A phenylalanine on a β-strand lay at the centre of the site examined here, on a PH domain-containing protein from Streptomyces. All structures and effects on binding described below were inferred by computation, and none was measured.

Target sequence: MAVDRRNSVVVDINGVAFEDHGVSVDFSWEEIRSVHYKASGNGKALMVAVIHLDGGFFECAVEAKPRERLHQWFAHLAQVLGHYRPMG

Starting minibinder sequence: SRAELFEELRRQGRRVQEKPAAEAFFGLMLAAPGLSYREVVRRLRRALPRLRRERRELGPNNAINFAIEIAEDSLREYRRRLAEEEAAQ

Structure prediction before any mutation:
């Protein structure tokens, strides 16, 4: 789980859940085509994107405080996505 | 309402099939672990100008912007990996 004051990203057995400024959306693994993630341009935030089977693109950004937390989130995402999505 | 905001986010120009360069790029990233670093670099070098053209033609949008940023970061990283691999040979 990555969380800041306004946003969250949860990846677990049920799928991927975003909260972005009070707006929530959940995706089950069965409706997800792919999940992608990166650091923001300033290196302070995790950005996660879900591509839905219907082609919809949804993204959420979560600021890491302290910034070292970002590396922990990358490691956790790689592990969890490998577990629920064992393909590269 | 939340439901209206969610539906609006879902509708607003976010379908990757309407953006063939972005769709192809995301497919490349899924396939990349099965490709050599050299092949990934080659494909990323081809993908970036197509993504930039698509952004120019369709206007900036979250999917194309996200794709370009990952492509730029990935090209840098895979070039580094390729250089290390070739130096070890």
């Amino acid at each position: 789980m990555a969380v800041d004051r306004r946003n969250s990203v949860v990846v677990d057995i049920n799928g991927v859940a975003f909260e972005d400024h009070g707006v929530s959306v959940d995706f089950s693994w069965e409706e997800i085509r792919s999940v992608h993630y990166k650091a923001s341009g300033n290196g302070k935030a995790l950005m996660v994107a879900v591509i839905h089977l219907d082609g919809g693109f949804f993204e959420c950004a979560v600021e890491a405080k302290p910034r070292e937390r970002l590396h922990q989130w990358f490691a956790h995402l790689a592990q969890v996505l490998g577990h629920y999505r064992p393909m590269g | 309402s939340r439901a209206e905001l969610f539906e609006e986010l879902r509708r607003q120009g976010r379908r990757v099939q309407e953006k063939p360069a972005a769709e192809a790029f995301f497919g490349l990233m899924l396939a990349a672990p099965g490709l050599s670093y050299r092949e990934v670099v080659r494909r990323l070098r081809r993908a970036l100008p197509r993504l930039r053209r698509e952004r120019r033609e369709l206007g900036p949008n979250n999917a194309i912007n996200f794709a370009i940023e990952i492509a730029e970061d990935s090209l840098r990283e895979y070039r580094r990996r390729l250089a290390e691999e070739e130096a070890a040979q």

That residue, target Phe57, was contacted by Phe26 from the binder's second helix and by Asn62, Ala63 and Phe66 from its fourth. The binder loop following the first helix ran alongside the same strand, forming backbone hydrogen bonds with target Gly55 and Phe57. Each variant carried one swap in the binder and was compared with the reference, meaning the best design up to that point.

The E18A variant was expected to bind more tightly than the starting design. Glu18, in the loop, had no steady target contact, whereas Ala18 formed a backbone hydrogen bond with target Gly55. Nearby contacts also shifted, with binder Arg15 gaining a salt bridge to target Asp54. The small, neutral side chain may have let the loop settle against the strand. The swap was kept.

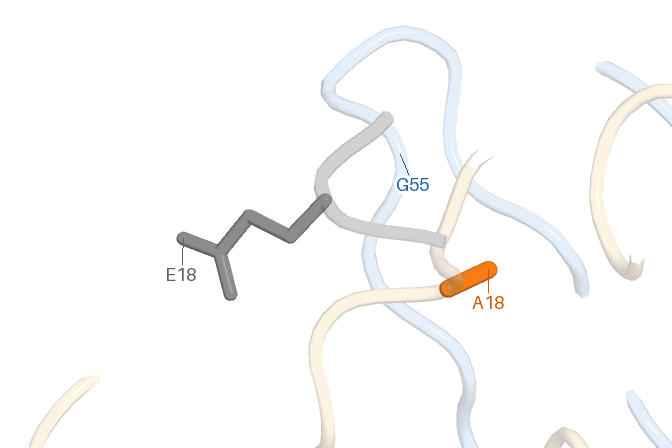
E18A beside target Gly55, with the old binder laid onto the new pose, the old side chain in gray, the new one in orange and the target in blue. Here and below, any dashes link polar atoms that lie close in one sampled model; only those that persist from model to model count as bonds in the text.

For F26S, the prediction was a steep fall in binding. Phe26 had rested against target His36, Ile51 and Phe57, and with serine the binder could not be placed reliably. A small polar group probably could not cover this largely nonpolar patch. Phe26 was retained.

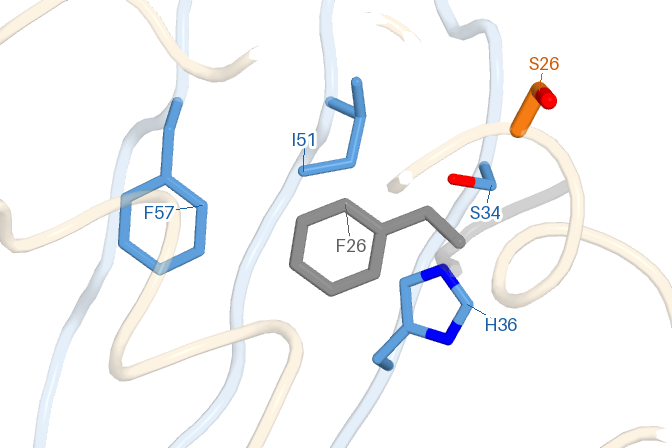
F26S laid onto the earlier design's pose, with target Ser34, His36, Ile51 and Phe57.

Set against the reference, the N62R variant was a stronger binder in the model. Asn62 had touched target Phe57 and Glu59 and hydrogen-bonded to the latter. Arginine still touched both and replaced the hydrogen bond with a salt bridge, suggesting that a positive charge suited this acidic neighbour. N62R was carried forward.

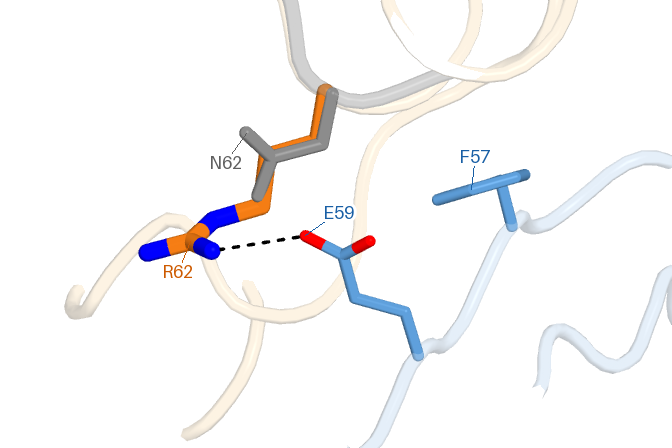
N62R with target Phe57 and Glu59.

The binder bearing R15L was predicted to hold the target better than the reference. In the loop, Arg15 had paired with target Asp54 and leaned on Phe58, while Leu15 lay against target Gly56 instead. Glycine leaves the strand backbone exposed, and covering it with a nonpolar group may have outweighed the lost salt bridge. This variant became the reference.

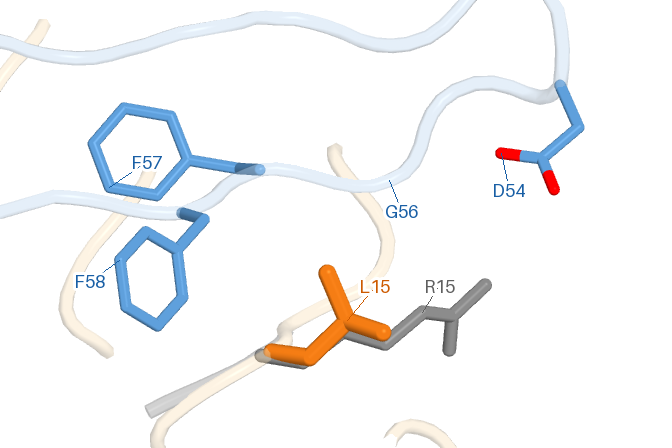
R15L with target Asp54, Gly56, Phe57 and Phe58.

Against the target, the V16E form was computed to perform far worse than the reference. Both valine and glutamate made a backbone hydrogen bond with target Phe57, so that contact did not explain the loss. Glutamate may have been less suited to an extended backbone, or its charge unwelcome near the aromatic ring. Val16 stayed.

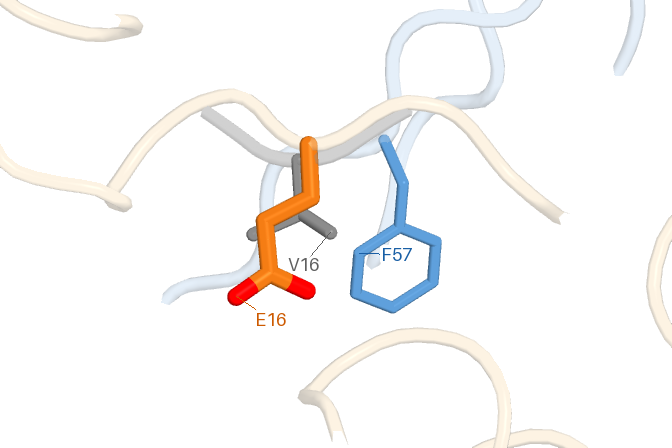
V16E beside target Phe57.

Once F66L was in the sequence, predicted affinity was much lower. Phe66 had reached from the fourth helix to target His36, Lys38, Ala49 and Phe57. Leucine kept only Lys38 and Phe57, which suggested that a smaller hydrophobic side chain could not span this face of the sheet. The swap was dropped.

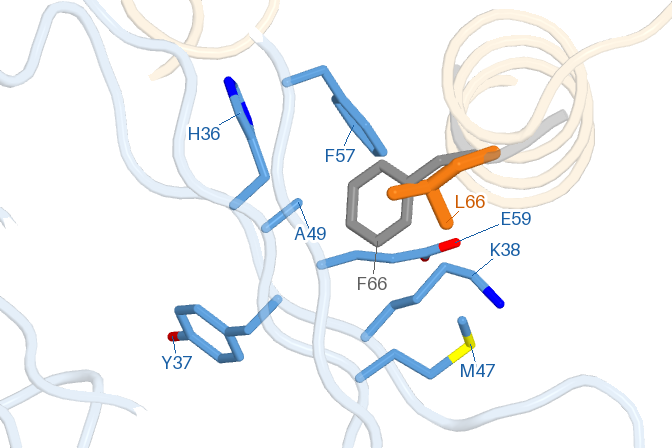
F66L with target His36, Tyr37, Lys38, Met47, Ala49, Phe57 and Glu59.

The L30F variant was expected to bind about as well as the reference. Leu30, in the second helix, had touched target Ser34, while phenylalanine found no lasting partner. Gains elsewhere, including a contact between binder Phe66 and target Tyr37, may have compensated, or the Ser34 contact may have mattered little. The reference kept leucine.

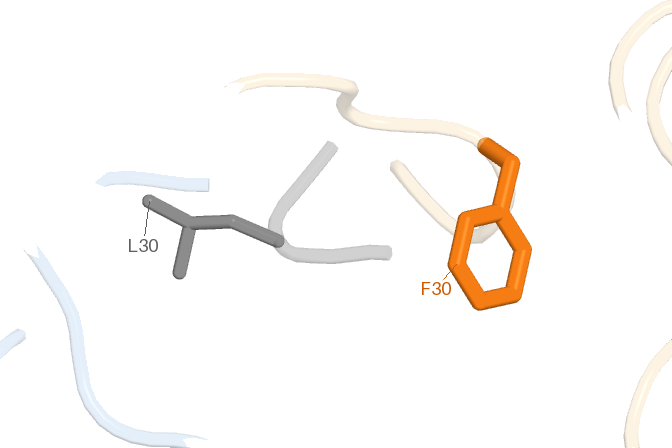
L30F with the old binder laid onto the new pose and no target residue near enough to be drawn.

For I70L, the calculation pointed to increased binding. Ile70, in the fourth helix, had contacted target Lys38. Leucine reached His36 as well, and binder Phe66 gained contact with target Tyr37. The two side chains are the same size, so the benefit plausibly came from shape or from leucine's greater preference for helices. I70L joined the reference.

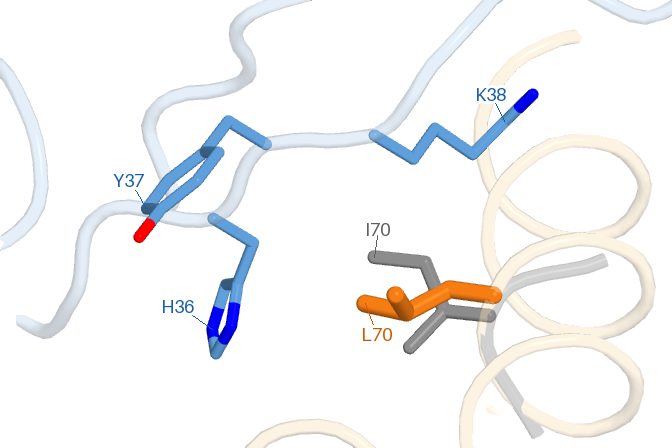
I70L with target His36, Tyr37 and Lys38.

Compared with that reference, L15A was a weaker binder by prediction. Alanine gave up leucine's contact with target Gly56 and touched Phe58 instead. Although the binder's first helix gained contacts with target Val25 and Phe58, a methyl group was probably too small to cover the glycine. Leu15 remained.

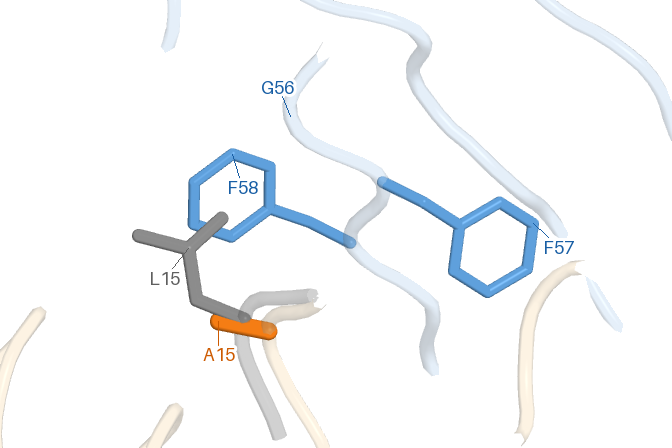
L15A with target Gly56, Phe57 and Phe58.

The binder carrying R2I was modelled as holding the target far less well than the reference. Arg2, at the start of the first helix, had formed a salt bridge with target Glu31 and a hydrogen bond to the backbone of Asp26. An isoleucine side chain can form neither, and it made no stable contact, so a polar anchor appeared to have been lost. The swap was not kept.

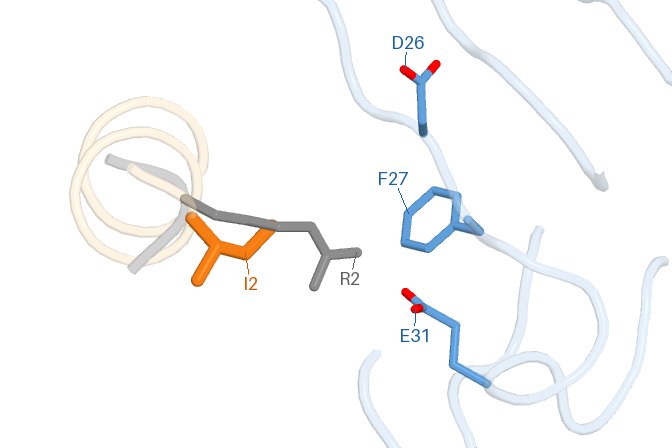
R2I with target Asp26, Phe27 and Glu31.

The E23T form performed on a par with the reference in the calculation. Glu23, in the second helix, had formed a salt bridge with target Arg33, which the shorter, neutral threonine only grazed. The pair seemed to contribute little, as is common for salt bridges open to water. The reference was unchanged.

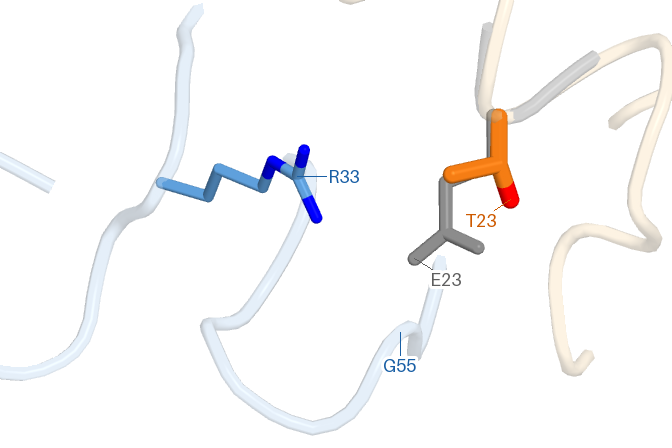
E23T with target Arg33 and Gly55.

With R2W in place, computed affinity fell sharply. Tryptophan lost arginine's links to target Asp26 and Glu31 and established no steady replacement. Together with the isoleucine result, this suggested that hydrophobic bulk could not stand in for a flexible, positively charged hydrogen-bond donor. Arg2 was retained.

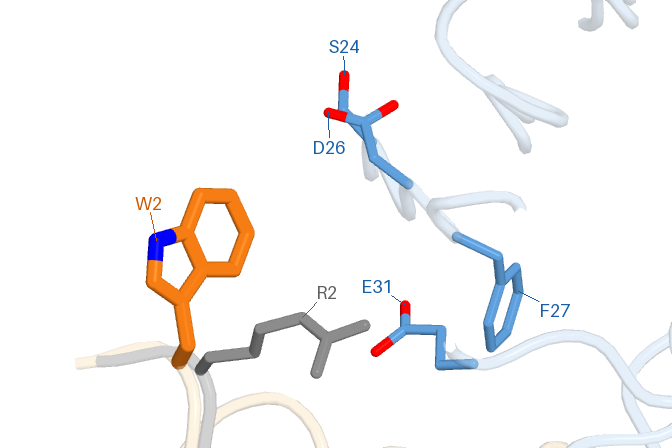
R2W with target Ser24, Asp26, Phe27 and Glu31.

The L15F variant was expected to bind about as tightly as the reference. The ring preserved leucine's contact with target Gly56 and extended to Phe27, Phe57 and Phe58. The broader footprint brought no clear advantage, perhaps because leucine already covered the part of the strand that mattered. Leucine stayed in the reference.

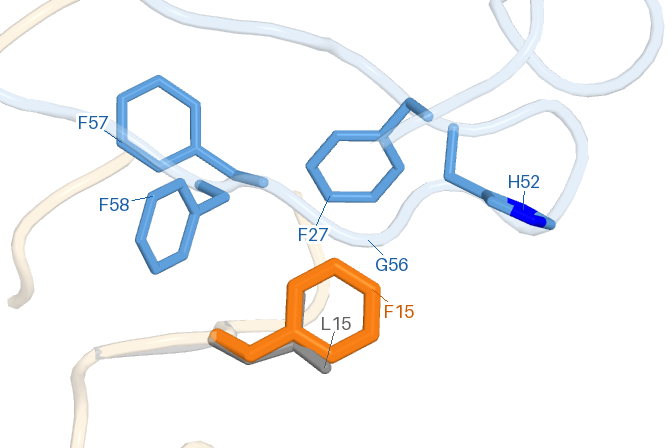
L15F with target Phe27, His52, Gly56, Phe57 and Phe58.

For F66I, the forecast was a large drop in binding. In the reference, Phe66 lay across target His36, Tyr37, Lys38, Met47, Ala49 and Phe57, but the isoleucine variant gave no dependable bound arrangement. Like leucine, isoleucine lacks the broad, flat ring that this surface appeared to need. The swap was set aside.

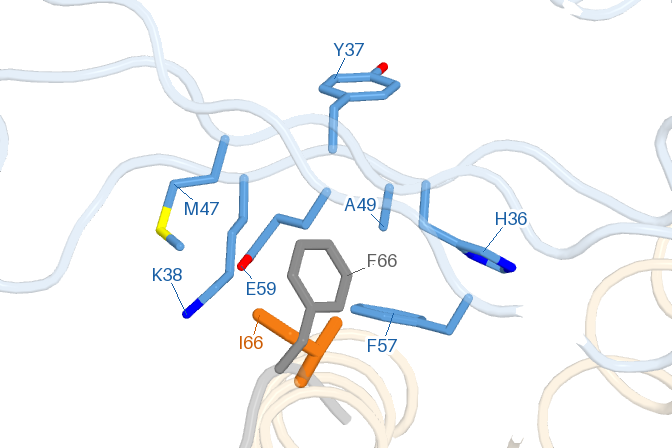
F66I with target His36, Tyr37, Lys38, Met47, Ala49, Phe57 and Glu59.

Relative to the reference, F66K was predicted to be a far weaker binder. Its position on the target was too uncertain for new contacts to be assigned. Lysine removed the ring from the same patch and would presumably have brought a positive charge close to target Lys38. Phe66 was again retained.

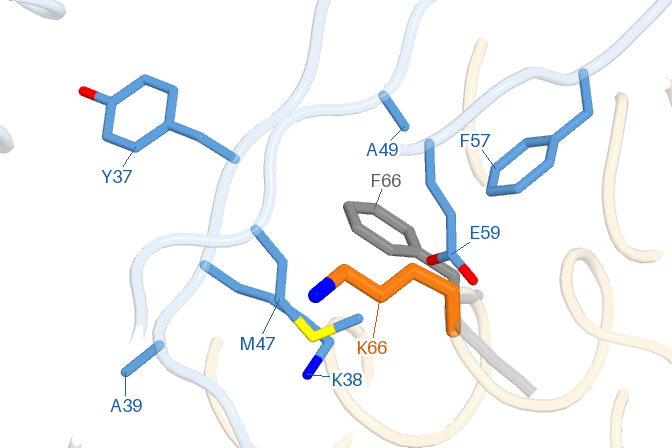
F66K laid onto the earlier design's pose, with target Tyr37, Lys38, Ala39, Met47, Ala49, Phe57 and Glu59.

The binder bearing R62Y was computed to hold the target about as well as the reference. Tyrosine lay against target Phe57 and Glu59, as arginine had. Arginine's salt bridge to Glu59 had come and gone between models and was absent from this reference, so the earlier gain over asparagine may have reflected size and reach more than charge. Arg62 was kept.

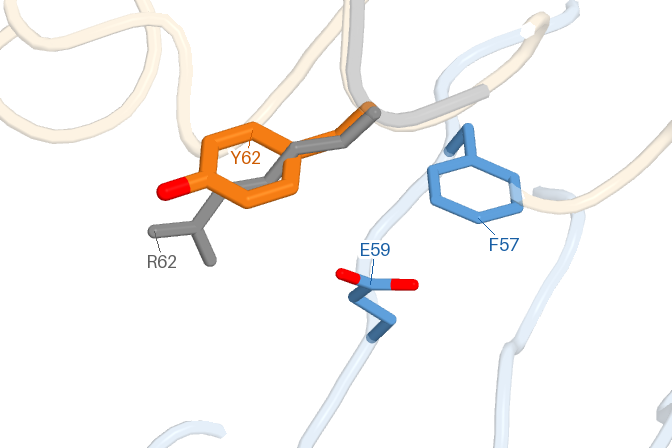
R62Y with target Phe57 and Glu59.

Against the target, the F6R form was predicted to perform much like the reference. Arg6, in the first helix, preserved phenylalanine's contact with target Phe27 and added a salt bridge to Glu31 and a hydrogen bond to the Asp26 backbone. Binder Arg2 lost its own bond to that backbone, so the arginines may simply have shared one role. The swap was not adopted.

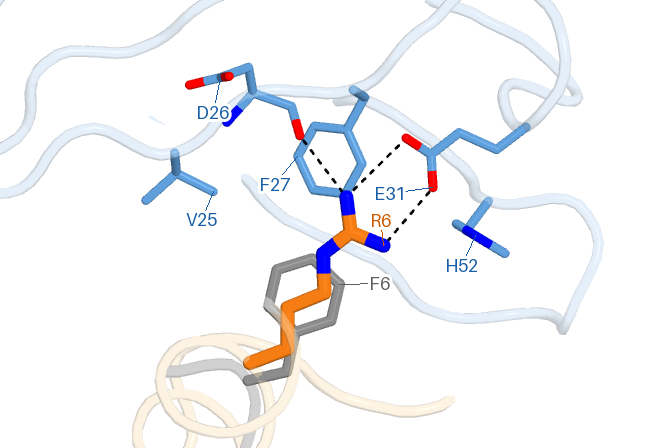
F6R with target Val25, Asp26, Phe27, Glu31 and His52.

Once V16S was introduced, modelled affinity was lower. The backbone hydrogen bond with target Phe57 persisted, and the contacts again offered no clear cause. Valine's preference for extended backbones would fit the losses with both serine and glutamate, with charge perhaps adding to the larger penalty for glutamate. Val16 remained.

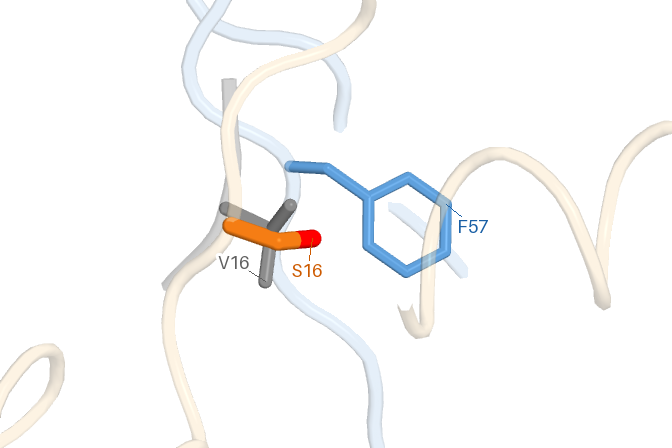
V16S beside target Phe57.

The L9W variant was expected to bind less tightly than the reference. Leu9, in the first helix, had nestled against target Val25 and Phe58, and tryptophan added Val23. However, binder Gln17 lost its hydrogen bond to the backbone of target Asp54, so the bulky ring may have disturbed the seating of the loop. The swap was discarded.

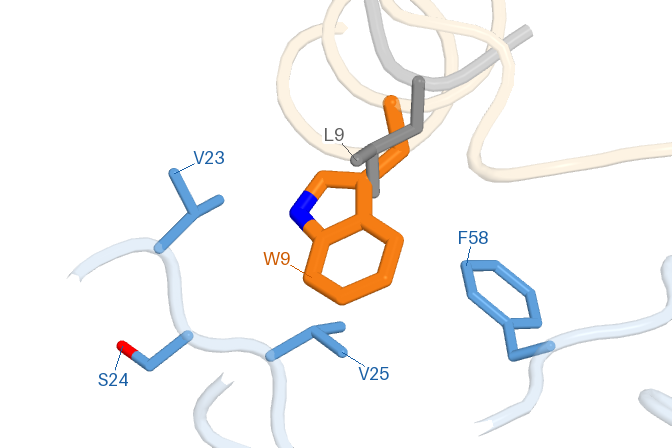
L9W with target Val23, Ser24, Val25 and Phe58.

The best design overall was R15L/E18A/N62R/I70L. It was predicted to bind far better than the starting design, and its interface was modelled with confidence.

Final sequence: SRAELFEELRRQGRLVQAKPAAEAFFGLMLAAPGLSYREVVRRLRRALPRLRRERRELGPNRAINFAIELAEDSLREYRRRLAEEEAAQ

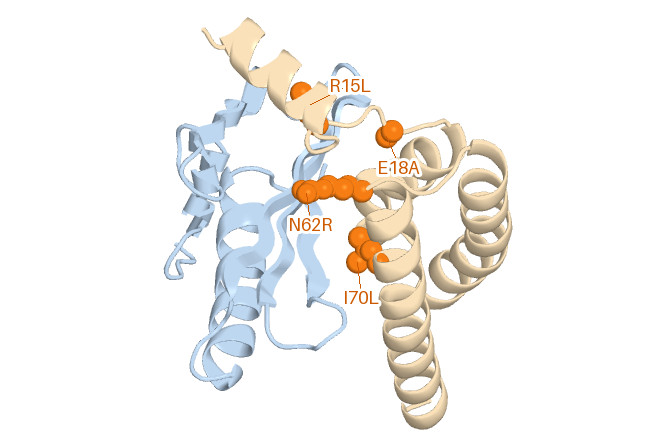
The whole final complex, with the target in pale blue, the binder in pale orange and the side chains that differ from the start as orange spheres.

Taken together, the predictions favored a binder that covered the sheet around target Phe57 and His36 with phenylalanines at positions 26 and 66. Leucine at 70 and a long side chain at 62, either arginine or tyrosine, supported that core. In the loop, they favored backbone pairing with target Gly55 and Phe57, with alanine at 18, valine at 16, and leucine or phenylalanine at 15 over target Gly56. The first helix did best with arginine at 2, facing target Asp26 and Glu31, and leucine at 9, against target Val25 and Phe58.

Binder positions 6, 23 and 30 each tolerated the one alternative tried, and extra contacts alone did not ensure better predicted binding. The choices to avoid, by these predictions, were serine at 26, a non-aromatic side chain at 66, a polar or acidic one at 16, a hydrophobic one at 2, alanine at 15 and tryptophan at 9.